The target is a phage tail assembly protein from Rhodocyclales, with this sequence: MDTKTITLETPLPRGETKIDSLTLRKPNVGALRGVSLRALLDMEANAIATVLPRISEPCLVAAEINTMAAPDLLQTGMVIAGFFLPREALAEANASVGSLT

Our starting design is a 92-residue minibinder: DEDEDEDSDSEKEERERIAEILLYLFNKLRNLRESGADDAKVKKAKKALRKVIKKFAKKHGFSKKAEKKLYKFADNPDAVSFDILLKVLDDQ

Modelled complex:
Amino acid sequence: MDTKTITLETPLPRGETKIDSLTLRKPNVGALRGVSLRALLDMEANAIATVLPRISEPCLVAAEINTMAAPDLLQTGMVIAGFFLPREALAEANASVGSLT
Amino acid sequence: DEDEDEDSDSEKEERERIAEILLYLFNKLRNLRESGADDAKVKKAKKALRKVIKKFAKKHGFSKKAEKKLYKFADNPDAVSFDILLKVLDDQ
Repeated sequence: MDTKTITLETPLPRGETKIDSLTLRKPNVGALRGVSLRALLDMEANAIATVLPRISEPCLVAAEINTMAAPDLLQTGMVIAGFFLPREALAEANASVGSLT
Repeated sequence: DEDEDEDSDSEKEERERIAEILLYLFNKLRNLRESGADDAKVKKAKKALRKVIKKFAKKHGFSKKAEKKLYKFADNPDAVSFDILLKVLDDQ
């Protein structure tokens, strides 16, 4: 099962510590319950915020997600969307220009 | 084997897949900008995306009109959605 680790630009406070990175796993059907794939591909914040607590390590709660900086939320959305693209499709795009980094 | 009005199911699925790939790339450019990447990185990413669009246009036979619209989206990726991209690709 695929996972991807990201570093948050703005660490999230959690008690006396901070969450400065997240590891996201590929969502299964249960993690997608009530969430449109199209909304995730379009980077809709509500769709991302609904899936994110179901797949993140550490597991985030809604209050934490509601305070995420926009670049961090979009980065999580891009990771989630990347899990749904066929591997050959991603390879085709990346081979055309290399990674858009 | 009955032909559909304009497109076969296979051609429709191909355009949807292409729209998903392009949307992902446009969102990658959007995310790069939102992450505070400097102007040089953003400009390089825009150039790379336009090269991908040109390659896809030749490989998949996009109309010149569709190709031009896709180039404009590289300047304004925030305006892009799946339905918008699919409409551009369906417009021949």

All structures and binding effects here are computed predictions that only experiments could confirm.

The first candidate carries p.Leu23Ile and p.Phe82Tyr. The binder's Leu23, on helix 2, rests against target Leu41 and Asp42, while its Phe82, on helix 5, touches target Arg38 and makes a backbone hydrogen bond to Asp42. Predicted binding is stronger, and this becomes the parent sequence, on which we build. Tyr82 keeps both interactions and adds Leu41, Ile23 touches only Leu41, and binder Lys28 loses target Leu100. Better coverage of Leu41 may be the benefit, though we cannot credit either mutation alone.

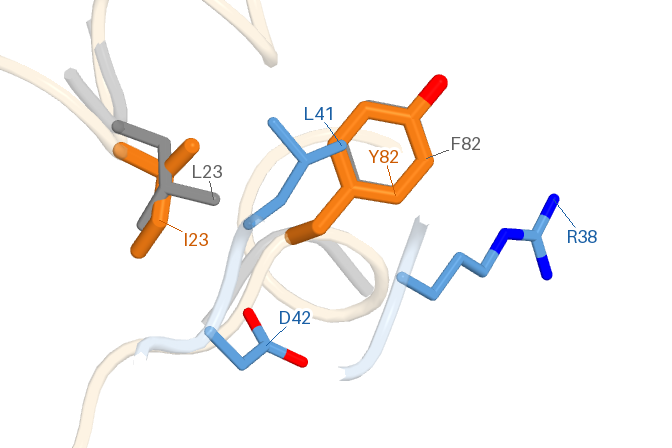
Here are p.Phe82Tyr and p.Leu23Ile, with old side chains gray, new ones orange, and target Arg38, Leu41 and Asp42 blue. Throughout, dashed lines are the polar contacts of just the one model drawn; the text counts only contacts that most of the models share.

Next, p.Lys28Arg changes a helix 2 lysine lying against target Met78 and Val97. Predicted affinity falls, so the parent sequence stays. The complex cannot be placed reliably, but a broad, charged guanidinium group plausibly suits these nonpolar neighbors less well than lysine's slimmer chain.

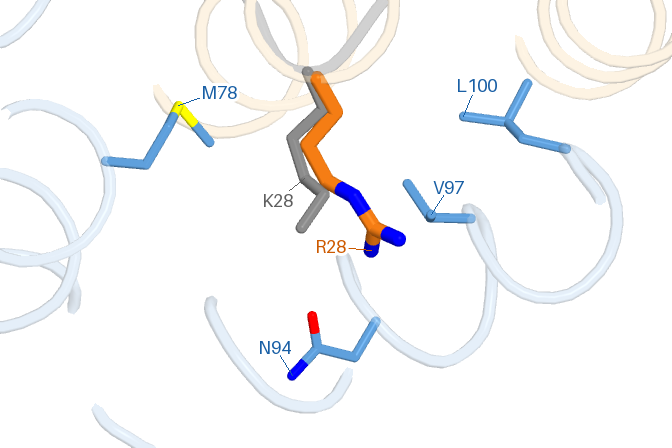
We see p.Lys28Arg with target Met78, Val97 and Leu100.

Now take p.Arg17Glu, p.Ile23Leu and p.Asn27Phe, all on helix 2. Arg17 touches target Pro86, Ile23 touches target Leu41, and Asn27 hydrogen bonds to the Leu41 backbone while contacting target Met43 and Met78. This candidate is far less likely to bind, by the model, and has no dependable pose. Phenylalanine cannot supply asparagine's hydrogen bond, which makes it one suspect among the three.

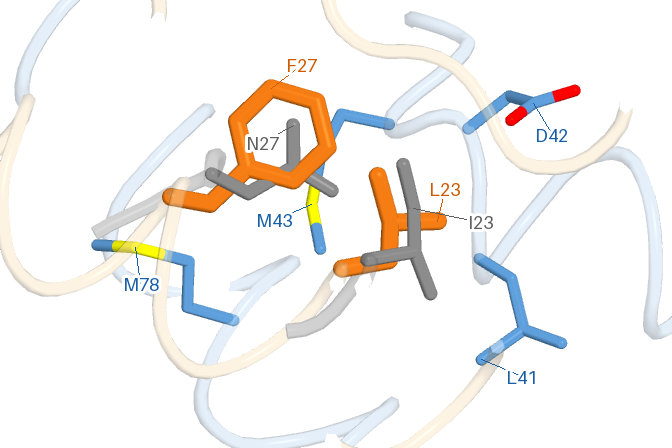
Target Leu41, Asp42, Met43 and Met78 accompany p.Asn27Phe and p.Ile23Leu.

Another candidate pairs p.Arg17Tyr with p.Ser81Asp. The arginine sits against target Pro86, and the serine, in a loop, just grazes target Asp42. Predicted binding is much weaker. With no trustworthy structure, we can only suggest that the new aspartate repels Asp42, or that tyrosine replaces the flexible arginine poorly.

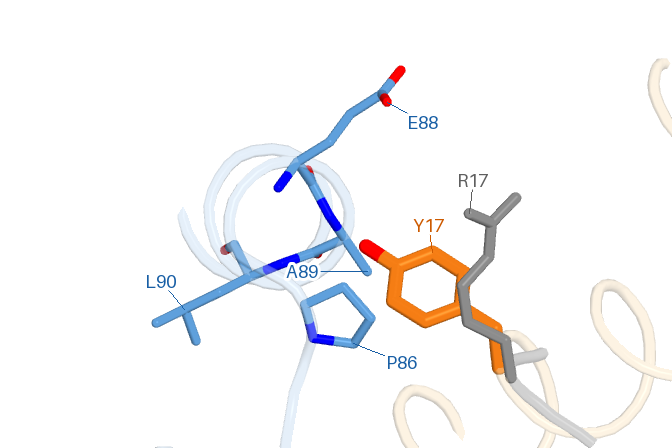
Laid onto the parent's pose, p.Arg17Tyr appears with target Pro86, Glu88 and Ala89.

What about p.Asp83Ile alone? On binder helix 5, Asp83 lies against target Arg38 and forms a salt bridge with it. Predicted affinity falls sharply, and no convincing complex emerges. Isoleucine has no charge to offer the arginine, so the missing bridge is the likely cause.

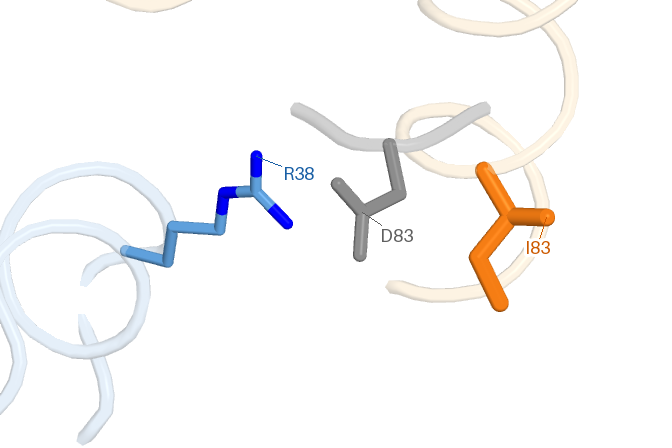
This overlay on the parent's pose shows p.Asp83Ile and target Arg38.

We turn to p.Tyr24Val, p.Glu34Phe and p.Tyr82His. On binder helix 2, Tyr24 contacts target Met78, Leu85 and Ala93, and Glu34 skims target Ala70, Pro71 and Leu74. Binder Tyr82 meets target Arg38, Leu41 and Asp42. The candidate is far inferior by the score, with its placement unresolved. Valine may be too small to fill the tyrosine's nonpolar site, although the other mutations could contribute.

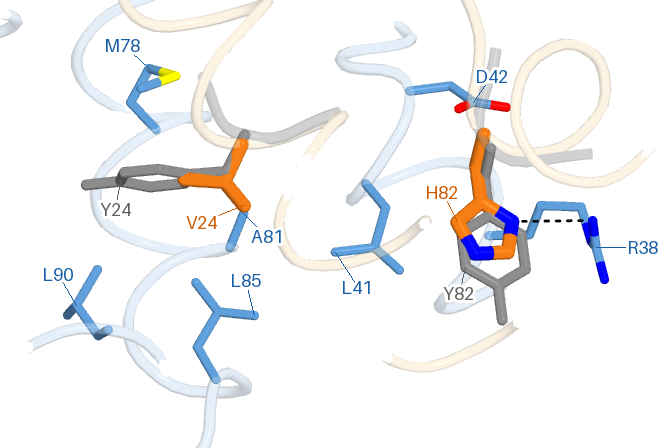
Both p.Tyr24Val and p.Tyr82His are drawn, with target Arg38, Leu41, Met78 and Leu85.

Consider p.Leu25Glu, p.Asn27Ser and p.Tyr82Asp. The binder's Leu25, on helix 2, touches target Ala93 and Val97, its Asn27 bonds to the target's Leu41 backbone, and its Tyr82 covers target Arg38 and Leu41. By the model, binding becomes much less likely. The new contacts are uncertain, but two packing residues have become acids, which are costly to bury, and serine may be too short for the hydrogen bond.

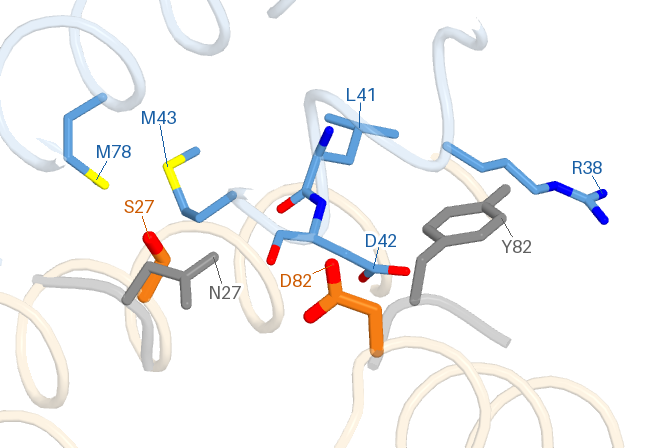
Placed on the parent's pose, p.Asn27Ser and p.Tyr82Asp appear with target Arg38, Leu41, Asp42 and Met43.

With p.Tyr24Lys, we change only the binder tyrosine that meets target Met78, Leu85 and Ala93. There is a large fall in predicted affinity, and the model settles on no clear arrangement. This greasy patch probably needs a broad ring, which a thin chain with a charged tip cannot imitate.

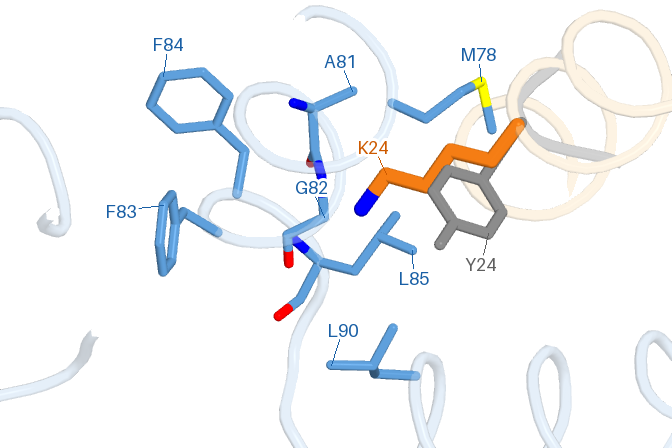
Target Met78, Ala81, Leu85 and Leu90 are shown with p.Tyr24Lys, superimposed on the parent's pose.

On helix 5, p.Tyr82Arg and p.Asp83Gln replace the ring lying against target Arg38 and Leu41 and the acid paired with Arg38. Predicted binding is far weaker. We have no reliable geometry, but removing a negative charge and adding a positive one beside Arg38 could turn attraction into repulsion.

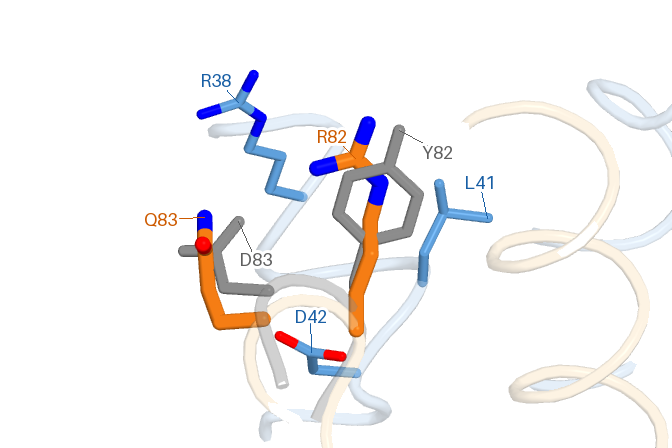
This view shows p.Tyr82Arg and p.Asp83Gln with target Arg38, Leu41 and Asp42.

The next candidate combines p.Leu25Phe, p.Lys28Leu and p.Val52Arg. In the binder, Leu25 touches target Ala93 and Val97, Lys28 touches target Met78 and Val97, and Val52, on helix 3, brushes target Ser96. Predicted affinity rises greatly, and all three mutations enter the parent sequence.

The binder shifts on the target. Phe25 now meets target Ala89, Glu92 and Ala93, while Leu28 nestles among target Met78, Ala93, Val97 and Leu100. Arg52 touches Ala89 and forms a salt bridge with Glu92. Elsewhere, binder Glu20, Ile21 and Tyr24 gain target Leu41, Pro86 and Ala81, respectively, while binder Ile21 and Asn31 lose target Ala89 and Leu74. Better hydrophobic packing and a new charge pair probably help, but the gain belongs to the combination.

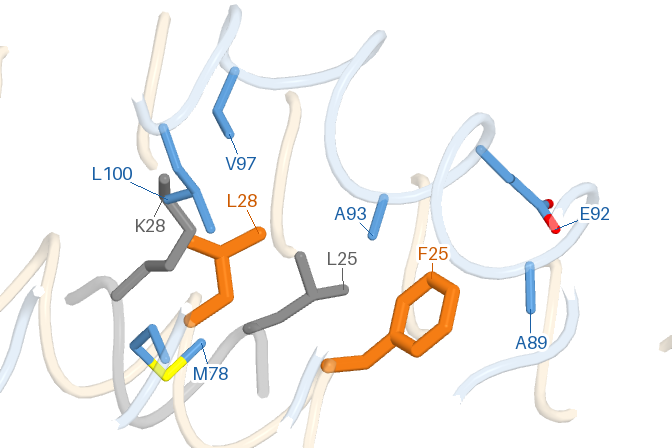
Here p.Lys28Leu and p.Leu25Phe appear with target Met78, Ala89, Ala93, Val97 and Leu100.

Then comes p.Asp83Tyr, at the binder aspartate that still pairs with target Arg38. By the score, this candidate is greatly inferior, and its pose is uncertain. A ring can stack against arginine, yet tyrosine fares poorly just as isoleucine does, suggesting that the negative charge matters.

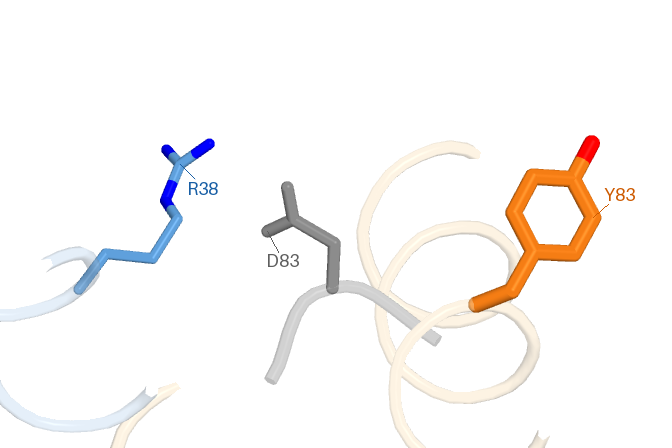
Set onto the parent's pose, p.Asp83Tyr is drawn with target Arg38.

Now we have p.Ile23Tyr and p.Lys44Leu. The isoleucine contacts target Leu41, and the lysine, on helix 3, contacts target Ser96. The model rates binding as much less likely and finds no secure placement. Tyrosine may crowd a site that accommodates leucine or isoleucine, or the polar Ser96 may favor lysine as its neighbor.

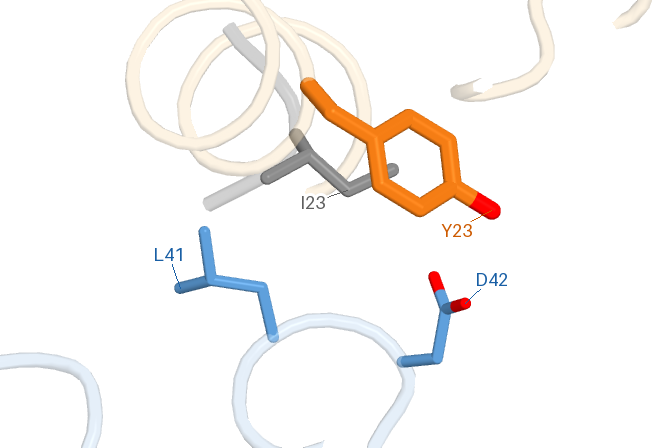
We see p.Ile23Tyr beside target Leu41 and Asp42.

Within helix 3, p.Lys44Ile and p.Arg52Lys alter the lysine touching target Ser96 and the arginine engaging target Ala89 and Glu92. Predicted affinity falls steeply. Ile44 scarcely reaches Ser96, and Lys52 holds no lasting contact. Binder Asn31 regains target Leu74, but binder Asp83 loses its packing and salt bridge with target Arg38. Positive charge alone seems insufficient at position 52, where arginine's reach may matter, though the change at 44 could share the blame.

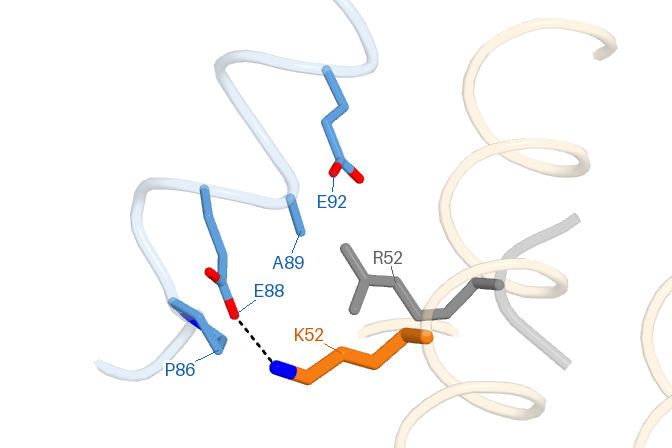
Target Pro86, Glu88, Ala89 and Glu92 accompany p.Arg52Lys.

Take p.Ile21Phe with p.Ala45Tyr. Ile21, on binder helix 2, leans on target Pro86, and Ala45, on helix 3, lightly touches target Ser96 and Val97. Much weaker predicted binding follows, without a well-defined complex. Both mutations add bulk, so either could hold the surfaces apart.

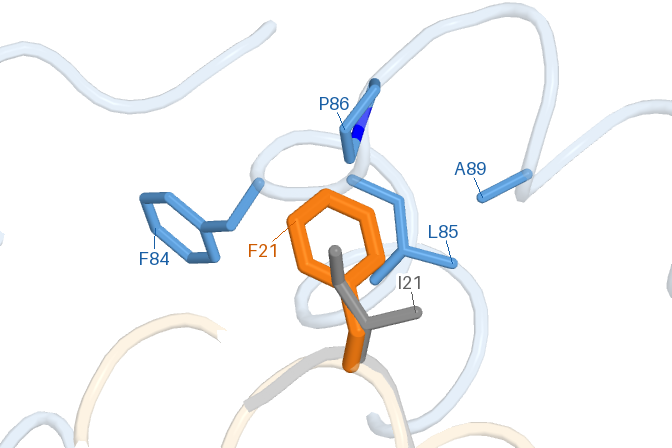
Overlaid on the parent's pose, p.Ile21Phe appears with target Phe84, Leu85, Pro86 and Ala89.

Back on helix 2, we examine p.Arg17Glu and p.Glu20Asp. In this parent sequence, Arg17 hydrogen bonds to the target's Phe84 backbone and touches its Pro86, while Glu20 contacts target Leu41. The candidate is inferior by the score. Asp20 keeps Leu41 and gains a salt bridge with target Arg38, but Glu17 makes no stable contact, and binder Asp83 stops packing against Arg38. The new bridge apparently does not repay those losses.

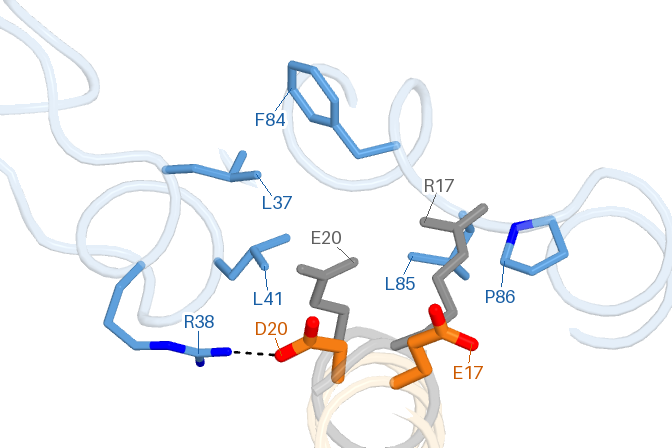
This view shows p.Glu20Asp and p.Arg17Glu with target Arg38, Leu41, Phe84 and Pro86.

Another candidate joins p.Glu20Asp to p.Leu28Pro. The glutamate touches target Leu41, and the leucine sits among target Met78, Ala93, Val97 and Leu100. Binding is far less likely, by the model, and no credible pose results. Proline lacks the backbone hydrogen that a helix needs, so distortion of helix 2 is the leading suspect.

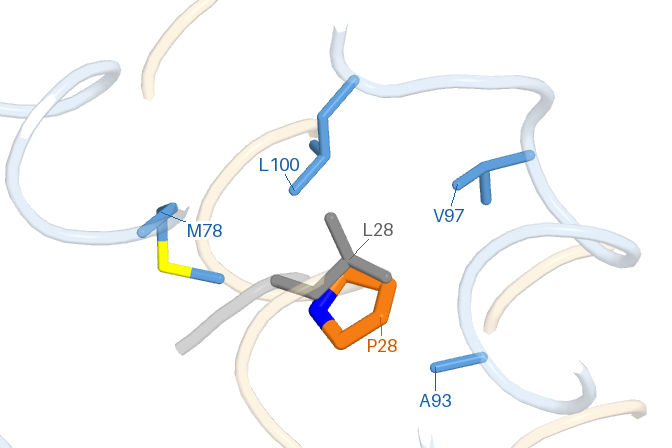
On the parent's pose, p.Leu28Pro is shown with target Met78, Ala93, Val97 and Leu100.

What about p.Glu20Thr, at that same glutamate against target Leu41? Predicted binding is stronger, and the mutation joins the parent sequence. Thr20 retains Leu41, and binder Ile21 regains target Ala89. A compact, uncharged side chain with a methyl group plausibly suits the leucine better than an acid does.

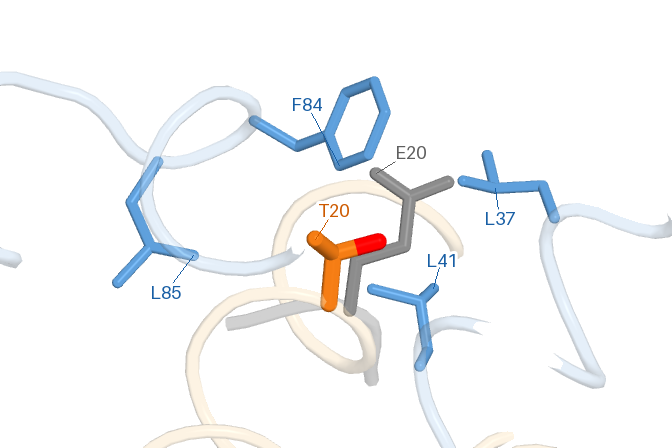
Here is p.Glu20Thr with target Leu37, Leu41, Phe84 and Leu85.

With p.Asn76Lys, we change a binder loop residue that has no persistent target contact. Predicted affinity is essentially unchanged, so the parent sequence stays. The lysine also finds no steady partner, which probably explains the result. Binder Ile23 loses target Leu41, at no evident cost.

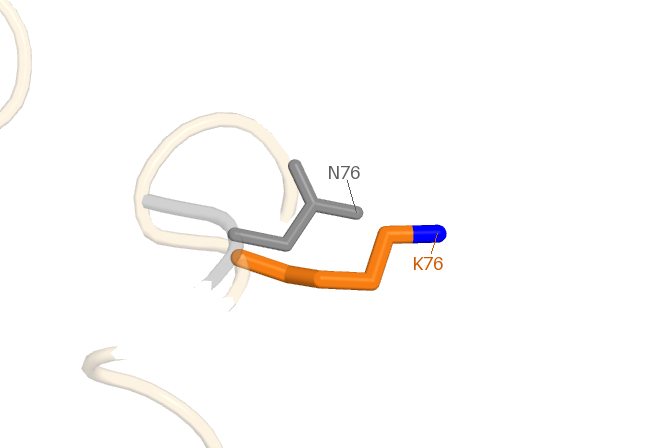
The mutation p.Asn76Lys appears with no target residue close enough to draw.

The best design overall therefore carries p.Glu20Thr, p.Leu23Ile, p.Leu25Phe, p.Lys28Leu, p.Val52Arg and p.Phe82Tyr, and its predicted binding is far stronger than the starting design's. Its sequence is: DEDEDEDSDSEKEERERIATILIYFFNLLRNLRESGADDAKVKKAKKALRKRIKKFAKKHGFSKKAEKKLYKFADNPDAVSYDILLKVLDDQ

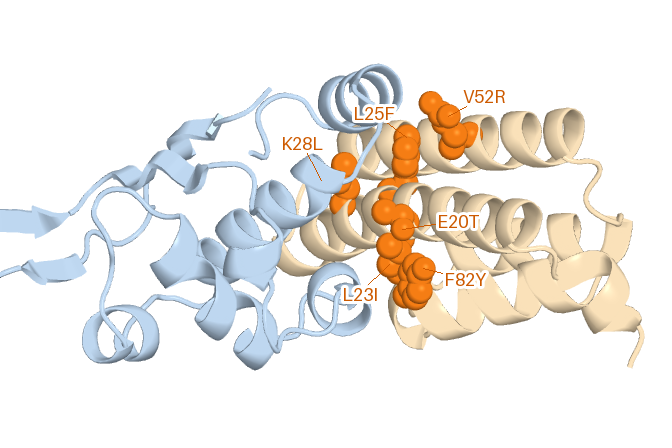
The whole final complex shows the target in pale blue, the binder in pale orange, and side chains changed from the start as orange spheres.

So what does this target want? The predictions favor a largely nonpolar face on binder helix 2. That means compact Thr20 and Ile23 against target Leu41, Ile21 against target Pro86 and Ala89, Phe25 over target Ala93, and Leu28 among target Met78, Val97 and Leu100. At the center, the binder's aromatic Tyr24 spans target Met78, Leu85 and Leu90 and hydrogen bonds to target Asn94, while its polar Asn27 bonds to the Leu41 backbone.

Around that face, they favor matched charges: binder Asp83 with target Arg38, flanked by the binder's Tyr82 ring, and binder Arg52 and Lys55 with target Glu92. They disfavor losing the acid at binder position 83 or putting positive charge at 24 or 28. More tentatively, since these mutations come in combinations, they argue against large rings at 21, 23 or 45, charge at 82, proline in helix 2, and replacing the binder's Arg17, Asn27, Lys44 or Arg52.